Target, a bacterial helicase (possibly a single domain of it): MPKLNTFDVVIRTGARGPGAAPKWSINGFVVDFEQSKGGTGPGETFEGTANPGSFPHTLLIRGPESGAWDIEEARITYFTQGDQPYAVRLGAVTLDADADLNIWYERPQKVFDV

Starting binder, a 115-residue nanobody: QVQLQESGGGLVQAGGSLRLSCAASGSISGNYIMTWYRQAPGKQREWVATMNRGGDASYASSVEGRFTLSRDNAKNTVYLQMNSLKPEDTAVYYCNLEAGFDEYWGQGTQVTVSS

Modelled complex:
Amino acid sequence: MPKLNTFDVVIRTGARGPGAAPKWSINGFVVDFEQSKGGTGPGETFEGTANPGSFPHTLLIRGPESGAWDIEEARITYFTQGDQPYAVRLGAVTLDADADLNIWYERPQKVFDV
Amino acid sequence: QVQLQESGGGLVQAGGSLRLSCAASGSISGNYIMTWYRQAPGKQREWVATMNRGGDASYASSVEGRFTLSRDNAKNTVYLQMNSLKPEDTAVYYCNLEAGFDEYWGQGTQVTVSS
Repeated sequence: MPKLNTFDVVIRTGARGPGAAPKWSINGFVVDFEQSKGGTGPGETFEGTANPGSFPHTLLIRGPESGAWDIEEARITYFTQGDQPYAVRLGAVTLDADADLNIWYERPQKVFDV
Repeated sequence: QVQLQESGGGLVQAGGSLRLSCAASGSISGNYIMTWYRQAPGKQREWVATMNRGGDASYASSVEGRFTLSRDNAKNTVYLQMNSLKPEDTAVYYCNLEAGFDEYWGQGTQVTVSS
């Protein structure tokens, strides 16, 4: 598992959203996004940067504490040590107090440009 | 629509320096990821450096320690300071900007390092 220096998210909210900036977690530790812009209300786009600087076993975007968060689309860009950054696109998913978004085990395998 | 303009390329002797600029015109909503790539004739395009949305930079091993990214948010411009240039740095340098879910490319600027 490579060391994850930073990651960025861009997340578009659909019909329902909490409004507040989401949290993320690494290996069970819940953290605020260090830098963020936008929001998670209906129709809004959230942008966030996180600096784990560590080796993920789990990496989650946390569901809101109450209500639903309809994610229409997300783009996560990973900045691992020693490699070109790469991005994944995730489709529609709904998060809530009992449902988080796993963004580590669902990322594609590293692909070398040749 | 966003348009990117690279500048600062040219001919330089080995060991010299150049500063490339990538200026974005038009409306940009939010923060952006900015990446420099380069491509020499007959070779595949190579990643050089990326500044994430938060302003943190990462570099390919071939340029780390010699190249430095910086950003001027007021001008929507990212700079690539290139020091200790080598002939193998000769290439067309392209900037790429990702804002929100949209991606933009510049047309490139030629850098030529003579031995």

The site is mostly a surface of strands, where the target's Val10 and Phe79 lie among charged and polar residues such as Asp8, Glu47, Arg75 and Thr77. The starting nanobody reaches it with all three CDR loops, while framework Trp47 rests on the target loop from Asp83 to Pro85. Numbering is sequential along each chain and follows no antibody scheme.

All structures and effects on binding described here are computed, with nothing measured. Each mutant is made from, and compared with, the baseline, which is the best design up to that point.

Gly30Asp, in CDR1, is predicted to be neutral. The glycine only grazes target Lys37 and Glu47, whereas aspartate forms a salt bridge with Lys37. Next door, binder Asn31 trades its backbone hydrogen bond to target Glu47 for a side-chain bond and some packing. The new contacts bring no net gain, and the baseline stands.

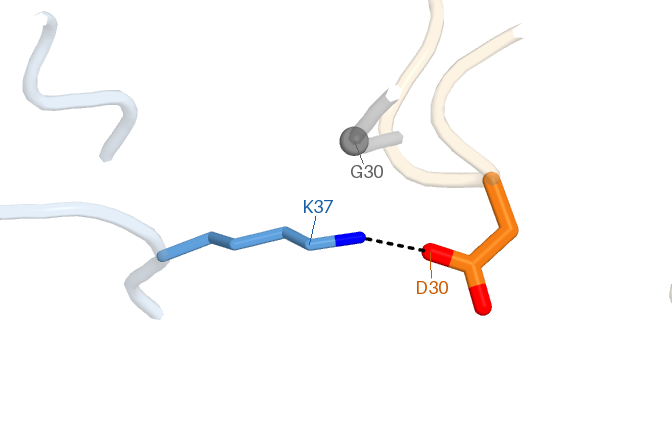
Gly30Asp beside target Lys37, with the old side chain gray, the new one orange and target residues blue, as in all the close-ups. Only one of the repeated predictions is pictured each time, with dashes for its possible hydrogen bonds; a bond that most other predictions lack is treated as absent in the text.

Asn31Thr, also in CDR1, is expected to enhance affinity. Asparagine holds target Glu47 through its backbone alone. Threonine keeps that bond, adds one from its hydroxyl and packs against target Lys37. A short polar side chain seems well placed to grip the glutamate twice. This mutant becomes the baseline.

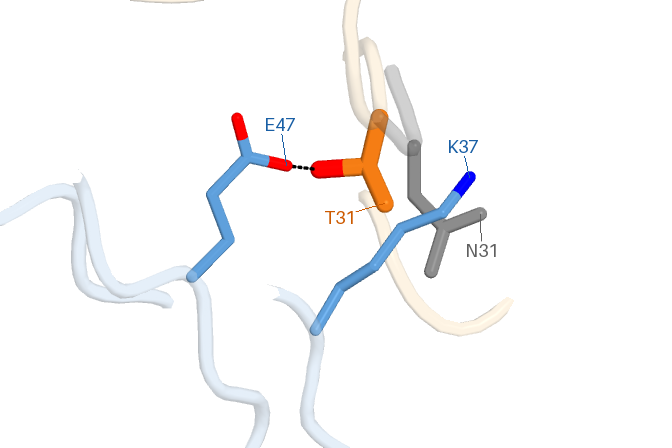
Asn31Thr with target Lys37 and Glu47.

Combining Thr50Trp and Asn52Ser in CDR2 with Phe101Pro in CDR3 is predicted to be strongly deleterious. No reliable binding arrangement emerges. In the baseline, Thr50 and Asn52 both lie against target Phe79, and Phe101 covers target Val10 to Arg12 and Glu73 to Arg75. Proline cannot supply the ring's broad surface, but the three changes cannot be judged separately.

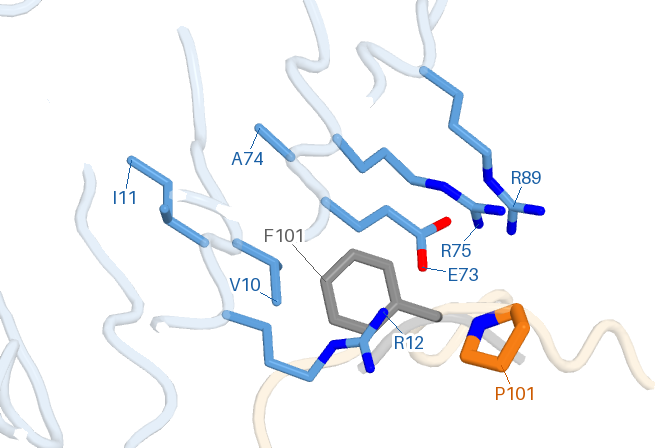
Phe101Pro laid onto the baseline pose, near target Val10 to Arg12, Glu73 to Arg75 and Arg89.

The mutant carrying Gly30Leu, Arg53Lys and Gly54Ala is expected to be a much weaker binder. Leu30 gains packing along target Gln35 to Lys37 and Glu47, but CDR2 loosens. Position 53 gives up target Asp8 and Val10, position 54 gives up target Gln35 and Thr49, and Asn52 loses target Thr6 and Asp8. The gains in CDR1 apparently cannot make up for this.

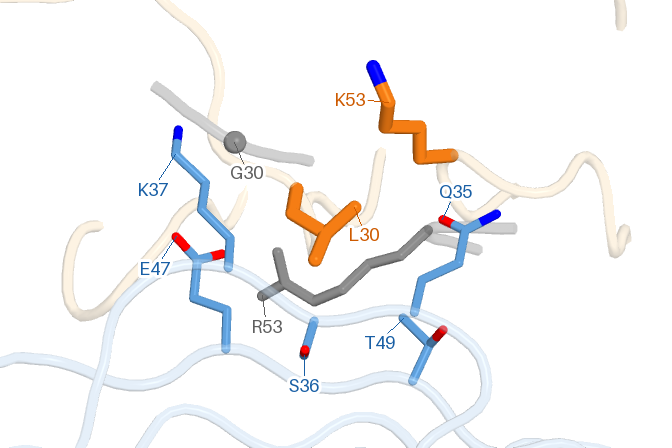
Gly30Leu and Arg53Lys with target Gln35, Ser36, Lys37, Glu47 and Thr49.

On its own, Gly54Ala is predicted to be neutral. The glycine's backbone hydrogen bonds to target Gln35 and Thr49 give way to methyl packing on Thr49, and binder Asn52 stops packing on target Asp8. The exchange is about even, so alanine alone does not account for the previous result. The baseline keeps glycine.

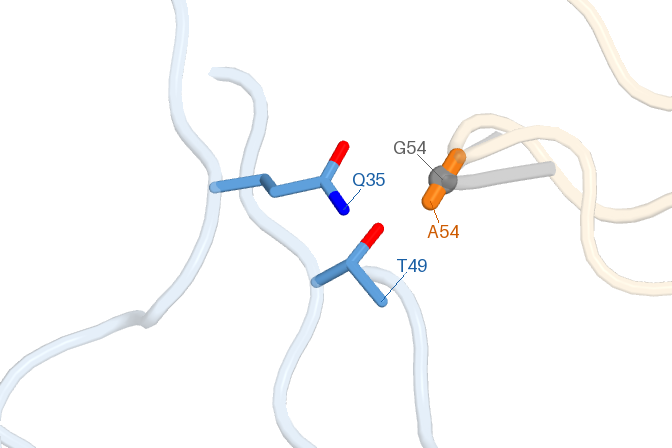
Gly54Ala with target Gln35 and Thr49.

Gly54Leu is expected to reduce affinity. Leucine packs on target Gln35 and Thr49 in place of the glycine's hydrogen bonds, while binder Asn52 loses packing on target Asp8 and Arg53 on target Val10. The larger side chain probably props CDR2 away from the strands.

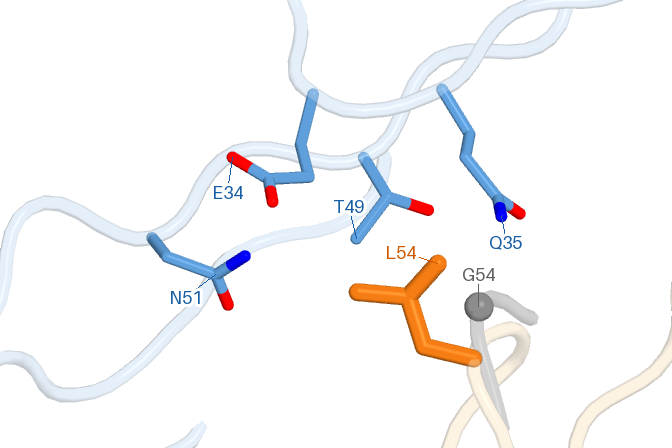
Gly54Leu among target Glu34, Gln35, Thr49 and Asn51.

Together, Ile33Pro, Asn52Arg and Arg53Asn are predicted to be highly deleterious. Arg52 forms a salt bridge with target Asp8 and a hydrogen bond to target Asn51. However, CDR1 position 33 no longer packs on target Thr77, position 53 leaves target Asp8 and Val10, and Thr31 loses both bonds to target Glu47. New backbone bonds elsewhere suggest that the whole nanobody has shifted.

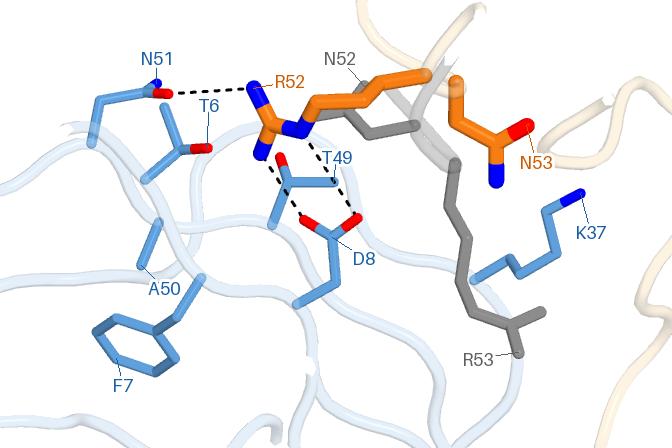
Asn52Arg and Arg53Asn near target Thr6 to Asp8, Lys37 and Thr49 to Asn51.

With Gly54Thr, the nanobody is expected to be a weaker binder. Like leucine, threonine replaces the backbone bonds to target Gln35 and Thr49 with packing. Binder Arg53 gains a salt bridge to target Asp8 but loses its backbone bond there, and Asn52 lets go of target Thr6 and Asp8. Even a small branched side chain seems to crowd this turn.

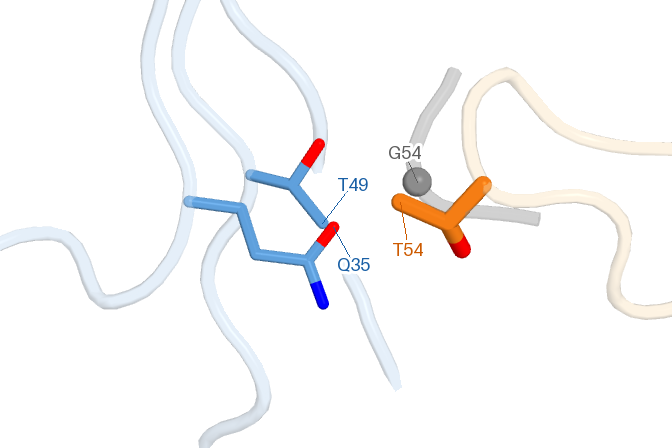
Gly54Thr with target Gln35 and Thr49.

Ile33Lys is predicted to be deleterious. Lysine hydrogen-bonds to target Thr77, where isoleucine packs against it. In CDR2, Asn52 loses its packing on target Asp8 and Arg53 its backbone bond to the same residue. A long charged chain appears to be a poor substitute for compact hydrophobic bulk here.

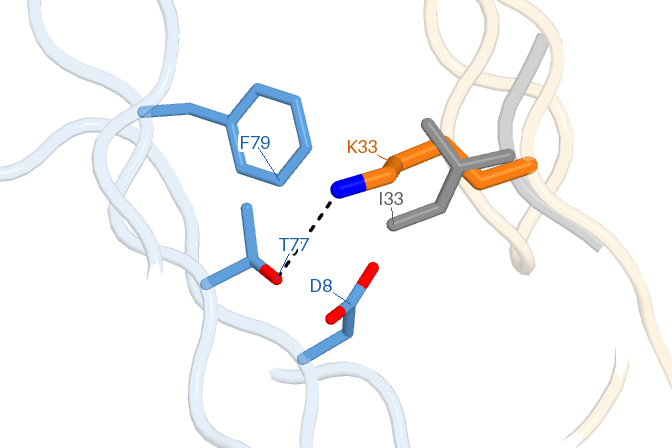
Ile33Lys with target Asp8, Thr77 and Phe79.

A mutant with Asn52Trp, Glu98Asp and Phe101Glu is expected to reduce affinity sharply. The model finds no dependable placement for it. The changes put a large ring where Asn52 meets target Asp8, shorten the CDR3 side chain that pairs with target Arg75, and swap the broad packing of Phe101 for a charge. Any of them could be responsible.

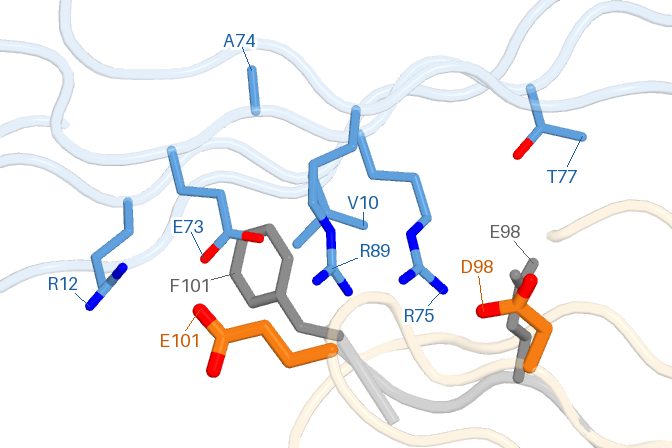
Phe101Glu and Glu98Asp laid onto the baseline pose, near target Val10, Arg12, Glu73 to Arg75, Thr77 and Arg89.

Gly30Tyr, Gly54Ser and Phe101Asn in combination are predicted to be strongly deleterious. Again the binding arrangement is too uncertain for contacts to be read. All three mutants with this problem lack Phe101, which suggests that its ring anchors CDR3 on the target, although each carries other changes too.

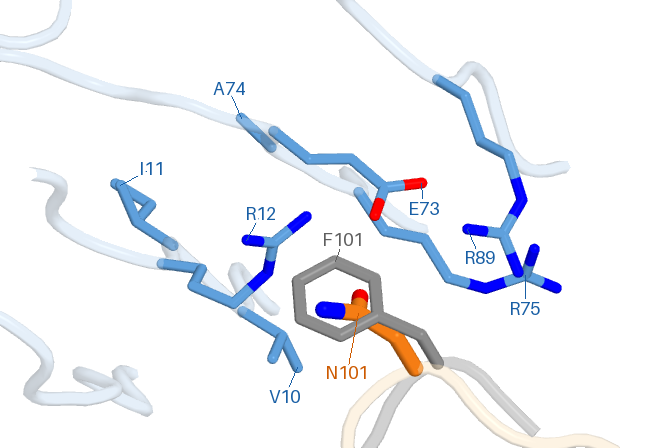
Phe101Asn with target Val10 to Arg12, Glu73 to Arg75 and Arg89.

Thr31Lys is expected to give a far weaker binder. Lysine retains the backbone bond to target Glu47, but its side chain reaches to the backbone of target Gln35 without forming a salt bridge to the glutamate. The threonine's hydroxyl bond and its packing on target Lys37 are gone. Binder Asn52 and Gly54 also lose contacts with target Asp8 and Thr49, so the disturbance seems to spread into CDR2.

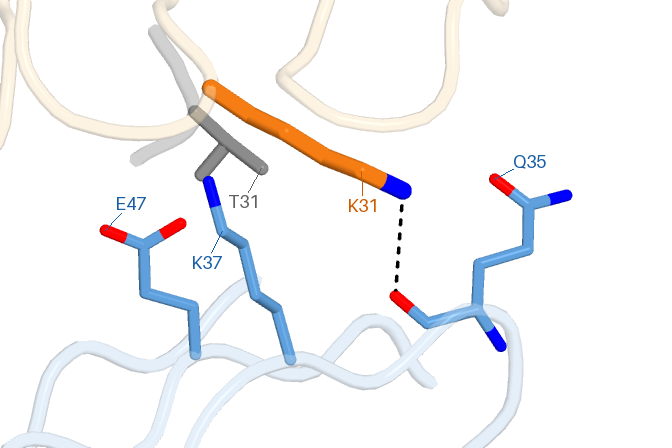
Thr31Lys with target Gln35, Lys37 and Glu47.

Arg53Leu is predicted to be beneficial. Leucine keeps the backbone bond and packing with target Asp8, though it no longer reaches target Val10. Around it, binder Asn52 moves its hydrogen bond from target Thr6 to Asp8, Ile33 gains packing on Asp8, and Phe101 gains packing on target Arg89. The arginine has no salt bridge to lose, and a shorter neutral side chain may let the loops settle around the aspartate. Leu53 joins Thr31 in the baseline.

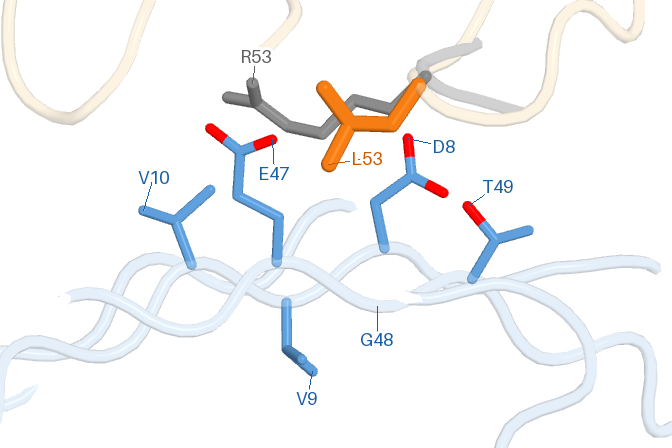
Arg53Leu with target Asp8 to Val10 and Glu47 to Thr49.

The set of Ser29Leu, Gly54Ala and Asp56Gln is expected to enhance affinity. In CDR2, Gln56 hydrogen-bonds to target Asn51, which the shorter aspartate only brushes, and Ala54 packs on target Thr49 in place of a backbone bond. In CDR1, Ser29 scarcely meets target Glu47 and Leu29 has no lasting contact. The glutamine bond is a plausible source of the gain, but it is not tested alone. All three changes enter the baseline.

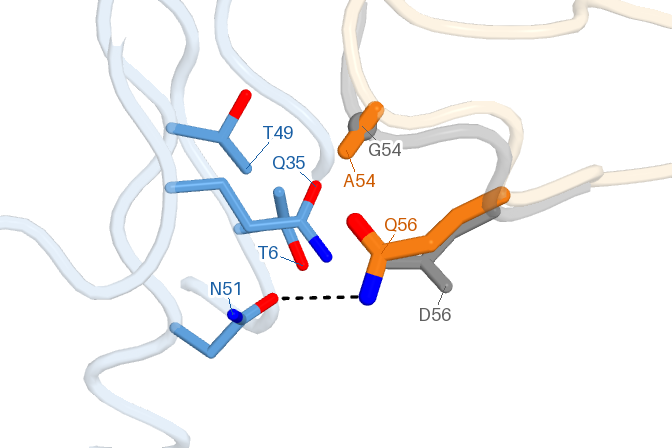
Gly54Ala and Asp56Gln with target Thr6, Gln35, Thr49 and Asn51.

Thr50Ala, Asn52Gln and Gly100Asp together are predicted to be severely deleterious. Ala50 still touches target Pro85 but falls short of Phe79. The longer Gln52 bonds to target Thr6 instead of Asp8, and in CDR3, Asp100 lacks the glycine's backbone bond to target Arg75. Binder Gln56 also loses target Asn51. With so many losses, no single change can be blamed.

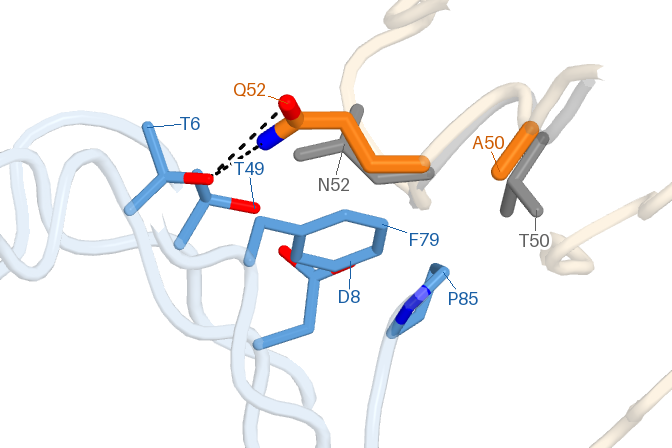
Asn52Gln and Thr50Ala with target Thr6, Asp8, Thr49, Phe79 and Pro85.

Gly100Ile is expected to yield a weaker binder. The backbone bond to target Arg75 survives, but the new side chain adds no packing. Meanwhile binder Glu98 loses its salt bridge to Arg75, and Phe101 its contact with target Ile11. Glycine may allow a CDR3 shape that positions both neighbors.

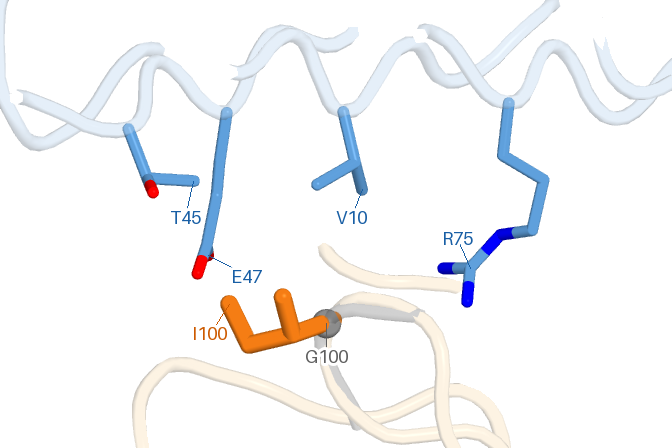
Gly100Ile with target Val10, Thr45, Glu47 and Arg75.

For Asn52Phe, the predicted effect is strongly deleterious. The ring packs widely, on target Thr6, Asp8, Phe79 and Pro85, but cannot make the asparagine's hydrogen bond to Asp8, and binder Thr50 loses contact with Phe79. Covering a carboxylate while removing its polar partner probably costs more than the added packing returns.

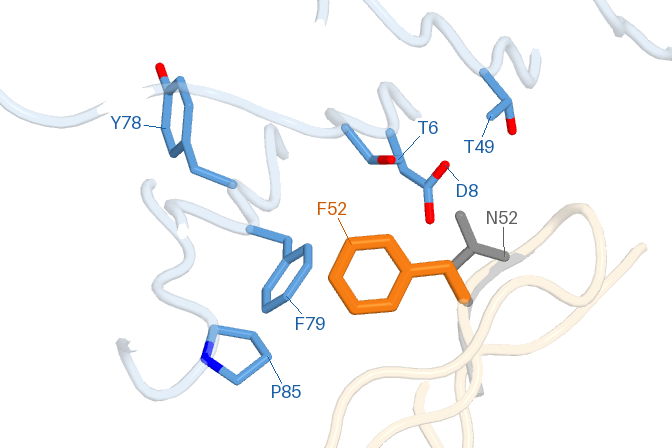
Asn52Phe with target Thr6, Asp8, Thr49, Tyr78, Phe79 and Pro85.

The combination of Thr31Arg, Ile33Thr and Glu98Asp is expected to reduce affinity greatly. Arg31 forms a salt bridge with target Glu47, and Asp98 preserves the one with target Arg75. However, Thr33 loses target Thr77 and hardly reaches Asp8, while binder Phe101 loses its packing on Arg75 and its backbone bond to target Arg89. Charge pairing does not appear to compensate for the looser fit.

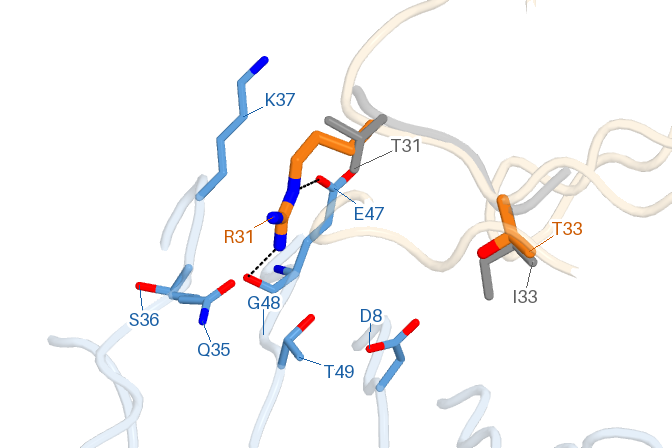
Thr31Arg and Ile33Thr with target Asp8, Gln35 to Lys37 and Glu47 to Thr49.

Ile33Val is predicted to be deleterious. Isoleucine packs on target Asp8 and Thr77, whereas valine, one carbon smaller, only skims Asp8 and Arg75. Hydrophobic character alone seems insufficient, as the side chain must also be long enough to fill the gap.

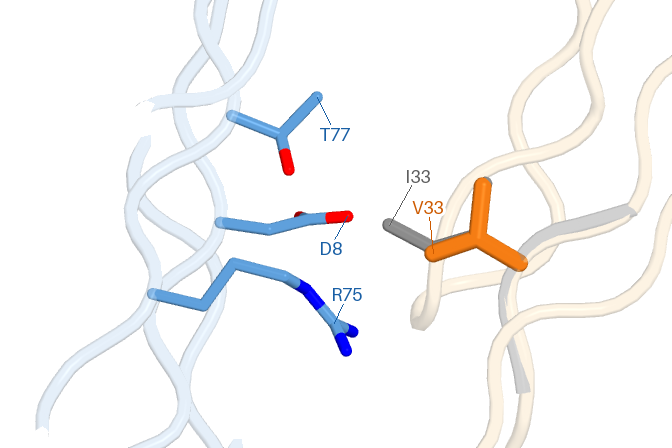
Ile33Val with target Asp8, Arg75 and Thr77.

The best design overall carries Ser29Leu, Asn31Thr, Arg53Leu, Gly54Ala and Asp56Gln. Its interface is modelled with confidence, and it is expected to be a much stronger binder than the starting nanobody.

Final sequence: QVQLQESGGGLVQAGGSLRLSCAASGSILGTYIMTWYRQAPGKQREWVATMNLAGQASYASSVEGRFTLSRDNAKNTVYLQMNSLKPEDTAVYYCNLEAGFDEYWGQGTQVTVSS

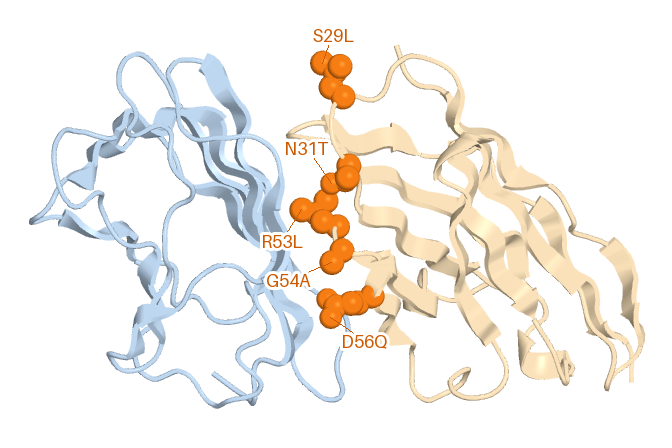
The whole final complex, with the target pale blue, the binder pale orange and the side chains that differ from the start as orange spheres.

Against this target, the predictions favor a close fit around its Asp8. Binder Asn52 supplies a short hydrogen-bonding side chain, Leu53 a backbone bond and neutral packing, and Ile33 enough hydrophobic bulk to reach target Thr77 as well. On one flank, the small hydroxyl side chain of Thr31 suits target Glu47. Position 54 does best as glycine or alanine beside target Thr49, and Gln56 may help by reaching target Asn51.

In CDR3, the models favor keeping Gly100 and the salt bridge from Glu98 to target Arg75, with the Phe101 ring spread over the strands from target Val10 to Arg89. Binder Thr50 and Trp47 cover target Phe79 and the Asp83 to Pro85 loop. Support for Thr50, Glu98 and Phe101 comes only from contacts and combined changes, and Trp47 is never varied.

The predictions disfavor lysine at 31 or 33, a shorter side chain at 33, an aromatic ring at 52, and branched side chains at 54 or 100. An extra salt bridge or patch of packing is not expected to help if it displaces the existing contacts with target Asp8, Glu47 or Arg75.